# Side-chain choices in a minibinder against a Microbacteriaceae AAA ATPase

The target was a Microbacteriaceae protein of the AAA family (ATPases associated with various cellular activities), or possibly one domain of it. Its site was mostly helical, with aliphatic patches among many charged side chains, and drew on both an N-terminal region and a stretch much later in the chain.

Target sequence: MDDSVRLASDLAQVARLATTGAEADLRLLLARLIRRYRSKFPDLSAELIAILETPRSAPTRTATRPTESRPPESGNESAGLAILRSWDPMEAVEDPVLSQPLRTQLQNLIAERSRAEELRARGLEPASSAIFVGPPGVGKTRAARWIANQLGMPLYSLDLTAVMSSRLGQSGANLRYALDFAKSTPSVLFLDEIDSIAKKRADPADVGELKRLVTIMLQELDEWPSSSLLLAATNHPELVDPALWRRFGAEVKFEMPSTDLVKVSIRRFLRDDLMQFENYVETLSKVLDGRSFSDIERSVESMRKALTLGAGTPGEIVAEFVAGGASAMTRAERISFAVELAERTSLSQHQIARMTAVSRDTIRKHSKISSLGEN

Starting minibinder, 64 residues: MAEILRRKMAFLPRFFPNVTDDDQEFYELLFTAFFKATGDHREAFDYLDMYVDYYQEDKEEDNN

In silico complex, binder last:
Amino acid sequence: MDDSVRLASDLAQVARLATTGAEADLRLLLARLIRRYRSKFPDLSAELIAILETPRSAPTRTATRPTESRPPESGNESAGLAILRSWDPMEAVEDPVLSQPLRTQLQNLIAERSRAEELRARGLEPASSAIFVGPPGVGKTRAARWIANQLGMPLYSLDLTAVMSSRLGQSGANLRYALDFAKSTPSVLFLDEIDSIAKKRADPADVGELKRLVTIMLQELDEWPSSSLLLAATNHPELVDPALWRRFGAEVKFEMPSTDLVKVSIRRFLRDDLMQFENYVETLSKVLDGRSFSDIERSVESMRKALTLGAGTPGEIVAEFVAGGASAMTRAERISFAVELAERTSLSQHQIARMTAVSRDTIRKHSKISSLGEN
Amino acid sequence: MAEILRRKMAFLPRFFPNVTDDDQEFYELLFTAFFKATGDHREAFDYLDMYVDYYQEDKEEDNN
């Protein structure tokens, strides 16, 4: 294209945007012209850069951002607050079941903030953010609630799947609103499933909206106030963008409960029914080994409901549970449990054999040995 | 200002993959200009993101 024809067209565009007051569009056009003329008209390009750098009256964000398909700007606090859940800092929170290393790490995070003035007197700051990493159901949300309770701060939880709402182009605005709200007061903000918005670009077709959400998070993490605490959680650390990963002030690993912690959690979740199930805690810990705290809790609650509704004795209830998913037990463990069921319940040996995957002959053989030592 | 600018420019490569060194240099120049004008790194990123979305195809007119 002839340069004089292009310049004339560009001048007309500048004039049109200037006279209509479309300031954001004018700034974008100036950026386009800077690039267009960088090589051929370097003096013009330098002048346009200087103009673009000139501080303007700081307009509020208005309807000048054409690429974000913003529904009516939700200066409406209720729309933004609808995606936040909150917990009262005065609500009692049961201490979580934690390994000692994890407990120490969380207590250190709390201590940094409880003693923030002492740190600041030495030129230090408490960590303003942390990322919780681990499989689902290992207590990440419970730990966030406990931390907020220990700090005496409200907890806000942001559902990132709700941020990715079906209304096109609104997710970035919802995210910014929620983050700005959480910064406005000393609080703990919990972002579960951060990988839902913070993915690596694994799919080349993955586009603008996710990129925009990641940009928002990178900006906010750099500036998160030390008077507040941002906690993020992911089940899939491999999916989290490395740039976001490096922005967190601390990394906290949550693991599946150890065998000892499984027993502790079973006893805690049994609550008032512990005495009735005490003889089966060892067996339950073997069946539930390798499961999350959430899975253990649901399983125990199901057994407590069965007991309350009169569905059976504790032994019968445990036997039915074992039949449904006893893959974690060794054959020797299944034999020991099968003999215990034969001694403590009215279940038939056929039912016991089916539930434990131990033959009736094996049950009879081990019961005969047990009966020699009668009691 | 200069420290904030340097830290925020570290984000640019991950948003604009598969760009030439020239594209990367230009995006850094634009971010700097938008940041000086607004004083707000979030607004500067928004402008840069809009520029890329709006004029991404125009870079073929820059005499490759």

All structures and outcomes here were computed, and none was verified by experiment. Each design was made from, and compared with, the best one up to that point, called the parent sequence.

## The first loop and the start of helix 3

The first design combined F15Y and H41P. The binder's loop residue Phe15 had rested on target Lys211 and Thr215, while its His41, in helix 3, had touched target Gln219 and hydrogen-bonded to Glu223. The model expected binding to hold, and the parent sequence stayed. The binder shifted, and neither new residue kept a steady contact, which suggested that the old contacts were dispensable in this background.

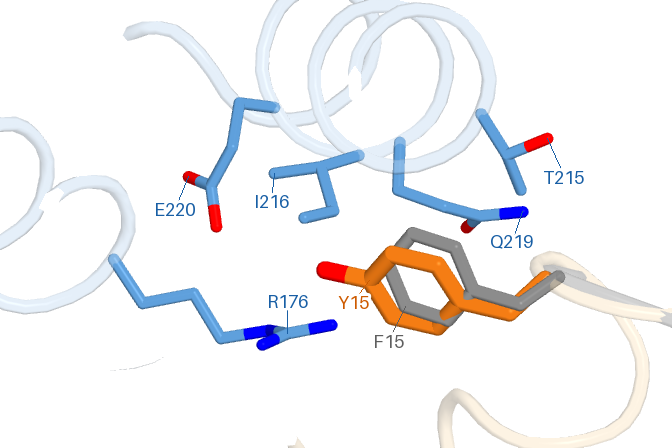
F15Y near target Arg176, Thr215 and Gln219, with the old binder laid onto the new pose, the old side chain gray, the new one orange and target residues blue. Dashes in these pictures mark polar contacts in a single prediction; the text goes by what most predictions agree on, which may be fewer bonds.

R42P replaced a helix 3 arginine that had formed salt bridges with target Asp180 and Glu220, despite lying near the positive Arg176 and Lys183. The binder was now predicted to bind far less readily. It could not be placed reliably on the target. Lost charge pairing may have contributed, as may proline's restriction of the helical backbone.

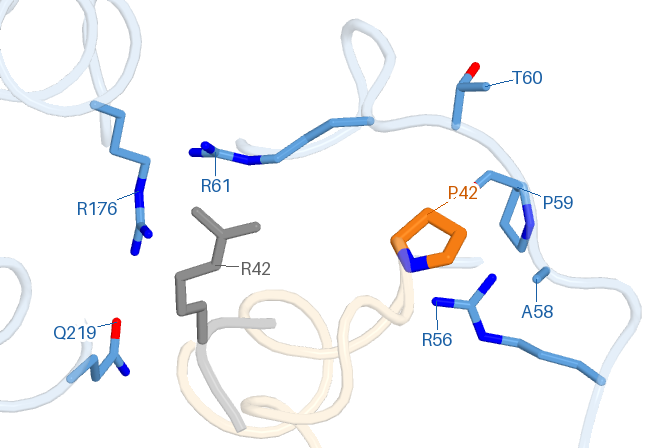
R42P laid onto the earlier design's pose, near target Arg56, Arg176 and Gln219.

## Across the three helices

F11K removed a helix 1 ring that had lain against target Leu218 and Arg247, and L30M changed a helix 2 contact with target Ala31. Per the model, the pair probably enhanced recognition, and it became the parent sequence. In a shifted pose, binder Lys11 had no lasting partner, Met30 reached target Ile34 as well as Ala31, and binder Met50 met target Arg212. The gain could have come from methionine's longer reach or from the binder settling differently without its Phe11.

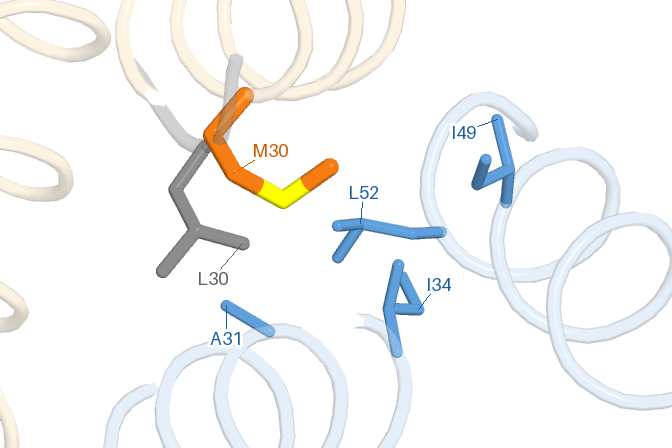
L30M among target Ala31, Ile34, Ile49 and Leu52.

R42L again removed the bridges to target Asp180 and Glu220. The predicted verdict was an impaired binder. The pose moved, with binder Leu42 against target Leu84. Since leucine suits a helix well, the likelier cost was trading charge pairing for a nonpolar contact.

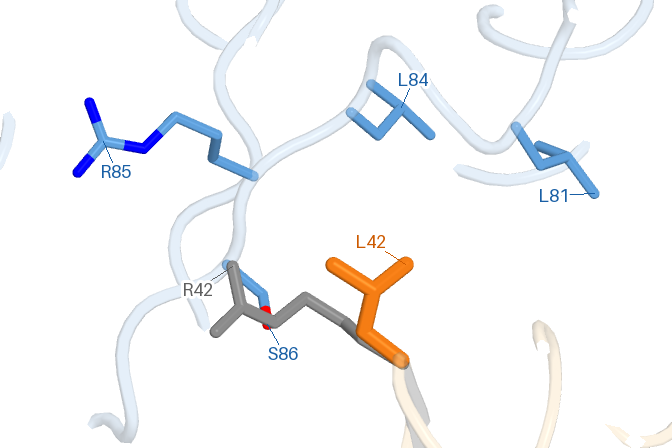
R42L near target Leu81, Leu84 and Arg85, with the old binder laid onto the new pose.

F26H and D46P came together. Binder Phe26, in helix 2, had covered target Ile34, Arg35 and Arg38, and binder Asp46, in helix 3, had paired with target Arg176. The modelled effect was weaker binding. In the altered pose, the histidine touched only target Arg35 and the proline had no steady partner. A smaller, more polar ring, a lost salt bridge and a strained helix were all plausible causes.

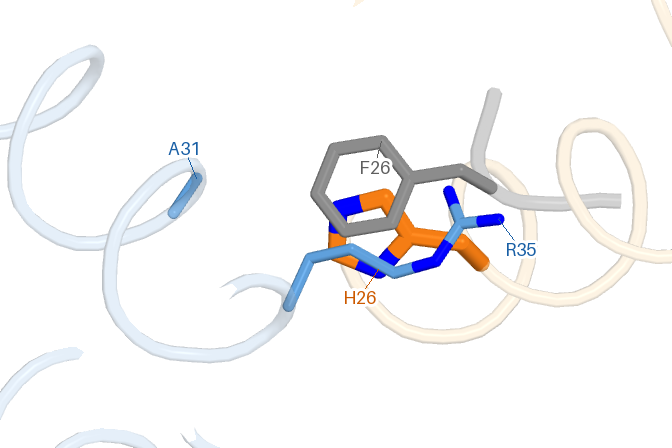
F26H beside target Ala31 and Arg35, with the old binder laid onto the new pose.

R42T gave up the bridges to target Asp180 and Glu220, while Y54R replaced a helix 3 tyrosine that had touched target Leu28 and hydrogen-bonded to the Gly169 backbone. This design was expected to bind about as avidly as the parent sequence and was not kept. The binder shifted, its Thr42 made no persistent contact, and its Arg54 paired with target Asp25. That bridge may have offset the losses, or threonine may simply have been better tolerated than leucine or proline.

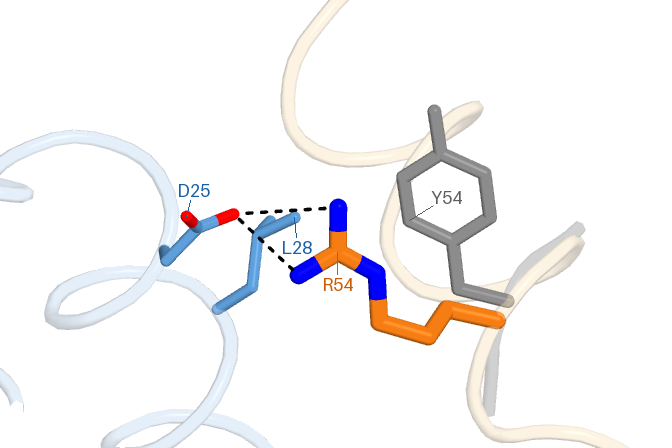
Y54R beside target Asp25 and Leu28, with the old binder laid onto the new pose.

## The end of helix 3 and the loops

Y55I and Q56Y changed neighbors at the end of helix 3. The original tyrosine had leaned on target Leu28 and Arg32, whereas the glutamine had only grazed target Arg35. The model expected binding to fall sharply. No dependable arrangement emerged, so the contacts offered no explanation. Beta-branched isoleucine might have been a poor substitute for a broad ring, but either substitution could have been responsible.

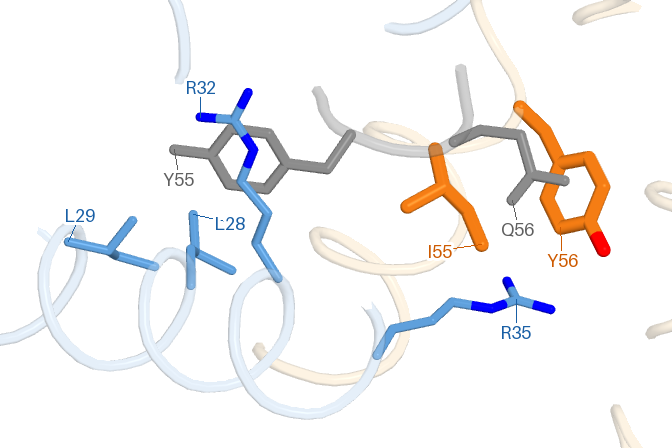
Y55I and Q56Y laid onto the earlier design's pose, near target Leu28, Leu29, Arg32 and Arg35.

F16K and N64G altered two loop residues, neither in regular contact with the target. The binder was predicted to bind much as before, and the parent sequence stood. Neither replacement engaged the target. The pose shifted, however, and new contacts from binder Tyr55 to target Asp25, Leu29 and Arg32 perhaps balanced salt bridges lost elsewhere.

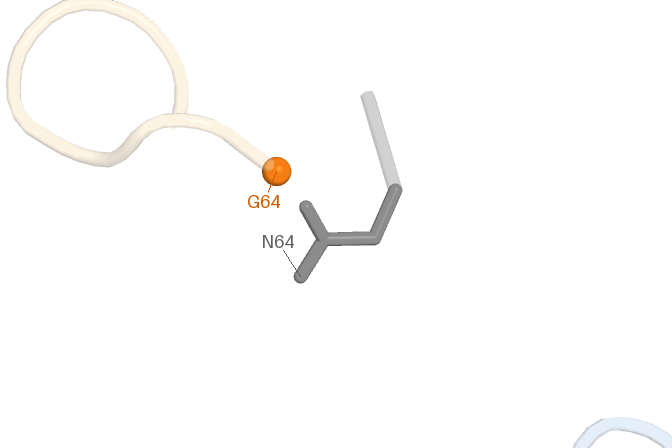
N64G, with the old binder laid onto the new pose and no target residue close enough to draw.

## Facing target Arg212 to Glu223

L12H changed a loop leucine with no steady partner, and D49V removed a helix 3 salt bridge to target Arg212. According to the model, recognition probably improved, and both substitutions were carried forward. Binder His12 settled against target Gln219 and hydrogen-bonded to Asp222 and Glu223, while binder Val49 met target Thr215. Histidine can donate hydrogen bonds to carboxylates, and valine can sit against threonine's methyl group, so either could have helped.

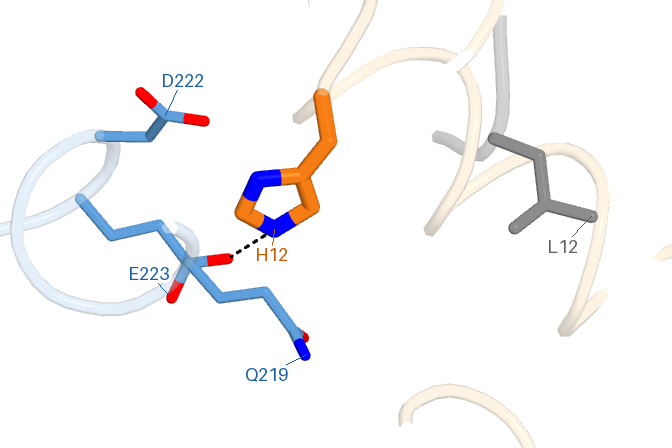
L12H beside target Gln219, Asp222 and Glu223, with the old binder laid onto the new pose.

H12R replaced that histidine, with its bonds to target Asp222 and Glu223, and D58L removed the tail's bridges to target Arg32 and Arg36. The computed verdict was a severely impaired binder. The pose moved, and neither new side chain held a contact. A positive charge alone apparently could not secure the acidic patch, although the tail substitution may have shared the blame.

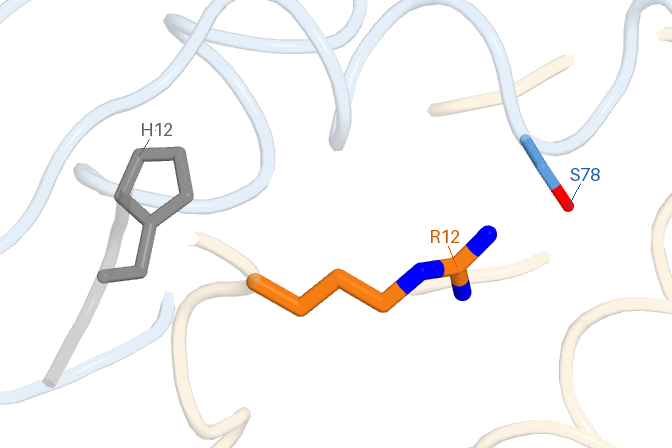
H12R near target Ser78, with the old binder laid onto the new pose.

## Helix 2 and the target's N-terminal region

M30L restored leucine where methionine had touched target Ala31 and Ile34. Predicted binding became neither stronger nor weaker, so methionine stayed. Leucine kept only the contact with target Ala31. Reaching Ile34 therefore seemed to matter little, hinting that F11K had contributed to the earlier gain, though the background had since changed.

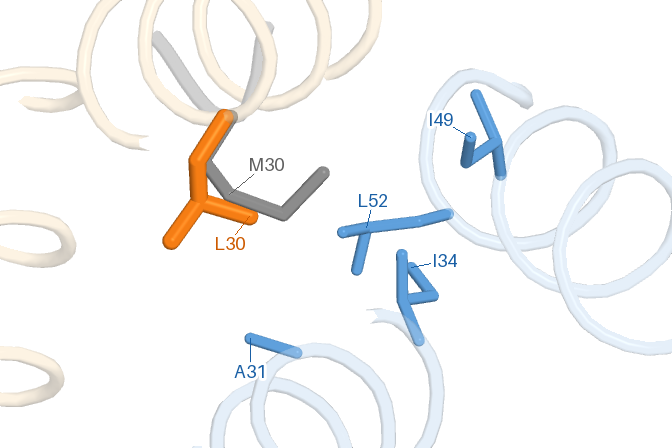
M30L among target Ala31, Ile34, Ile49 and Leu52.

F26V shrank the side chain lying across target Ile34, Arg35 and Arg38, and F34W enlarged the one touching target Leu52. This binder was expected to bind less avidly than the parent sequence. Its Val26 no longer reached target Ile34, and its Trp34 contacted target Leu28 and Ala31 instead of Leu52. Either phenylalanine may have fitted its nonpolar patch better than the replacement did.

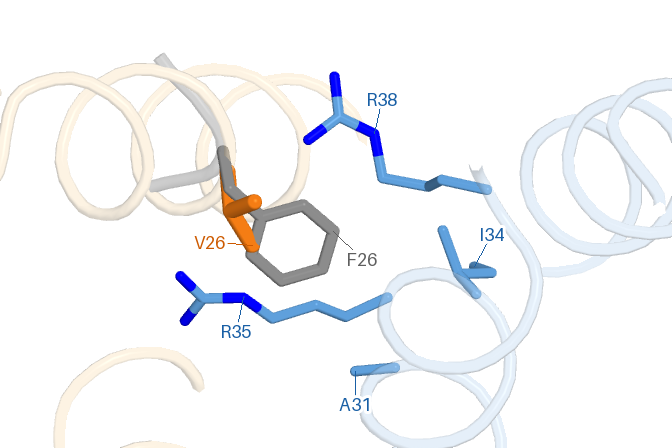
F26V beside target Ala31, Ile34, Arg35 and Arg38.

L29D put a charge where leucine had met target Ile49, and E43Y removed helix 3 salt bridges to target Arg56 and Arg212. The model expected binding to fall. Binder Asp29 paired with target Arg38, binder Tyr43 lay against target Arg212, and binder Ala37 lost its backbone hydrogen bond to target Arg56. The new bridge apparently did not repay the lost packing and charge pairing.

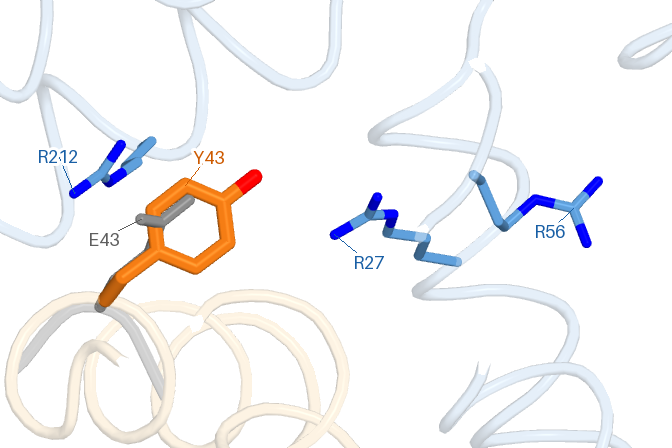
E43Y among target Arg27, Arg56 and Arg212.

M30L returned alongside D62E. The methionine had contacted target Ala31 and Ile34, and the tail aspartate had no regular partner. The binder was predicted to bind as readily as before, and neither substitution was kept. Leucine again touched only target Ala31 and the glutamate stayed unengaged, consistent with both positions tolerating conservative changes.

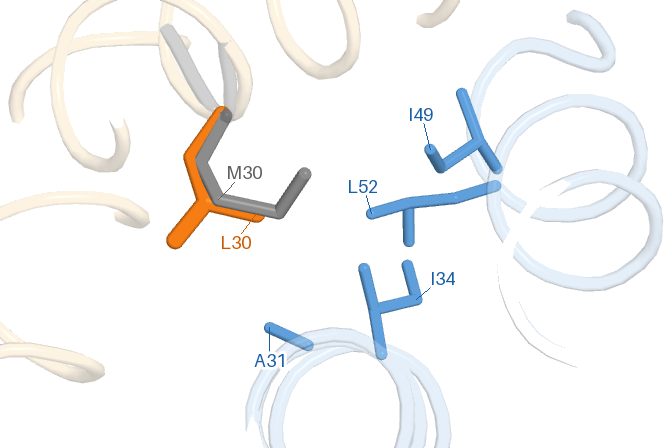
M30L beside target Ala31, Ile34, Ile49 and Leu52.

## The first loop and the later turns of helix 3

H12T removed the ring bonded to target Asp222 and Glu223, and Y54T removed one that by then rested on target Lys211. Per the model, recognition was probably greatly impaired. The binder adopted a different pose, with its Thr12 lacking a stable contact and its Thr54 against target Arg32. Threonine may have been too short for either role. Both designs that replaced binder His12 fared very poorly, but each carried a second substitution.

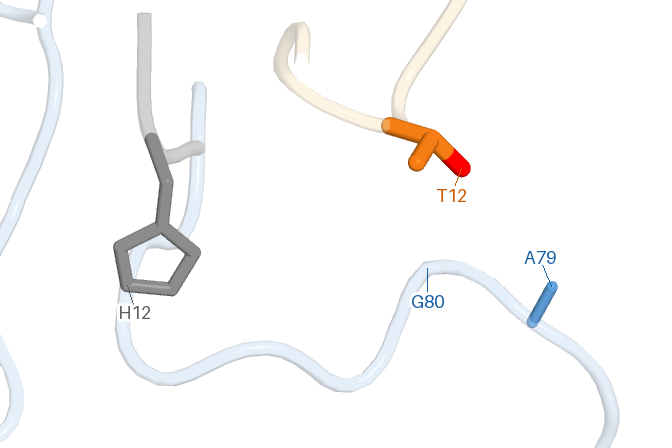
H12T near target Ala79 and Gly80, with the old binder laid onto the new pose.

D53L replaced a helix 3 aspartate that had paired with target Arg201. The predicted verdict was an improved binder, which became the parent sequence. Its Leu53 only brushed target Thr215 and Leu218, too lightly to explain the gain alone. Binder Tyr55 gained hydrogen bonds to target Asp25 and Arg32, while binder Asp58 lost its salt bridges. Leucine's greater preference for helices may have steadied this end of the interface.

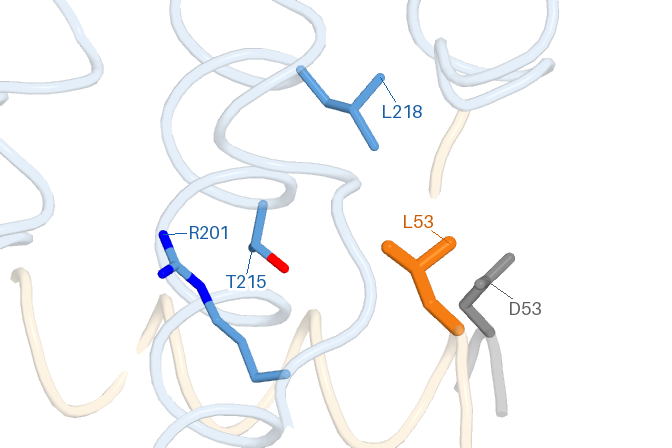
D53L near target Arg201, Thr215 and Leu218.

F15W enlarged a loop ring that had come to lie against target Leu218, Gln219 and Arg247. The expected effect was weaker binding. Tryptophan touched the same residues, so the contacts did not explain the loss, though its bulk may have fitted less comfortably.

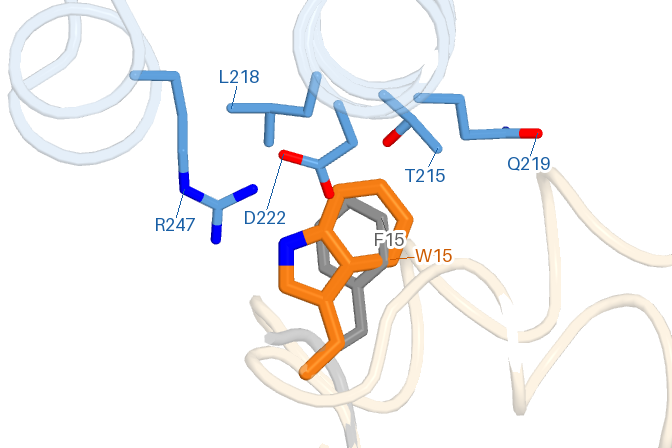
F15W among target Leu218, Gln219 and Arg247.

## The interface as a whole

The best design overall carried F11K, L12H, L30M, D49V and D53L. It was predicted to be a far better binder than the start, with a confidently modelled interface.

Final sequence: MAEILRRKMAKHPRFFPNVTDDDQEFYELMFTAFFKATGDHREAFDYLVMYVLYYQEDKEEDNN

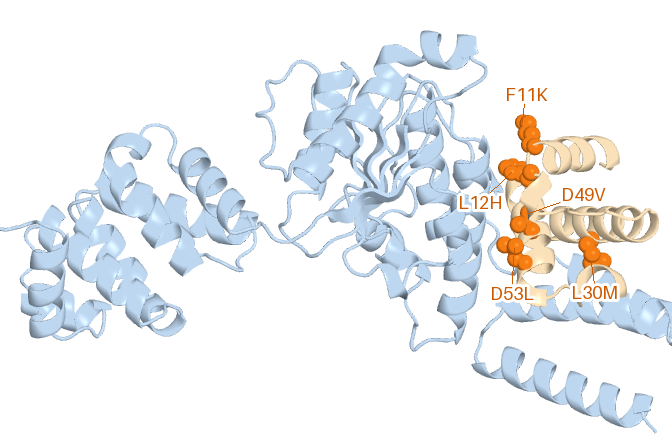
The whole final complex, with the target pale blue, the binder pale orange and side chains that differ from the start as orange spheres.

Against the target's N-terminal region, the predictions favored a nonpolar and aromatic face. Binder Phe26, Leu29 and Phe34 covered target Ile34, Ile49 and Leu52, with either methionine or leucine serving at binder position 30. Binder Tyr55 added packing on target Leu28 and Leu29 and a hydrogen bond to Asp25.

Across the rest of the site, they favored binder His12 beside target Asp222 and Glu223, phenylalanine over tryptophan at binder position 15, and aliphatic side chains at 49 and 53. Complementary charges lined the start of helix 3, where binder Arg42 faced target Asp180 and Glu220, and binder Glu43 and Asp46 faced the target's Arg212 and Arg176. Single substitutions supported the conclusions at binder positions 15, 30, 42 and 53, while the others rested on paired changes.

The predictions argued against proline at binder positions 42 and 46, smaller side chains at 26 and 55, and arginine or threonine at 12. They also gave no reason to pursue every possible salt bridge, since the design that gained one at position 29 fared worse and the one that gave one up at 53 fared better.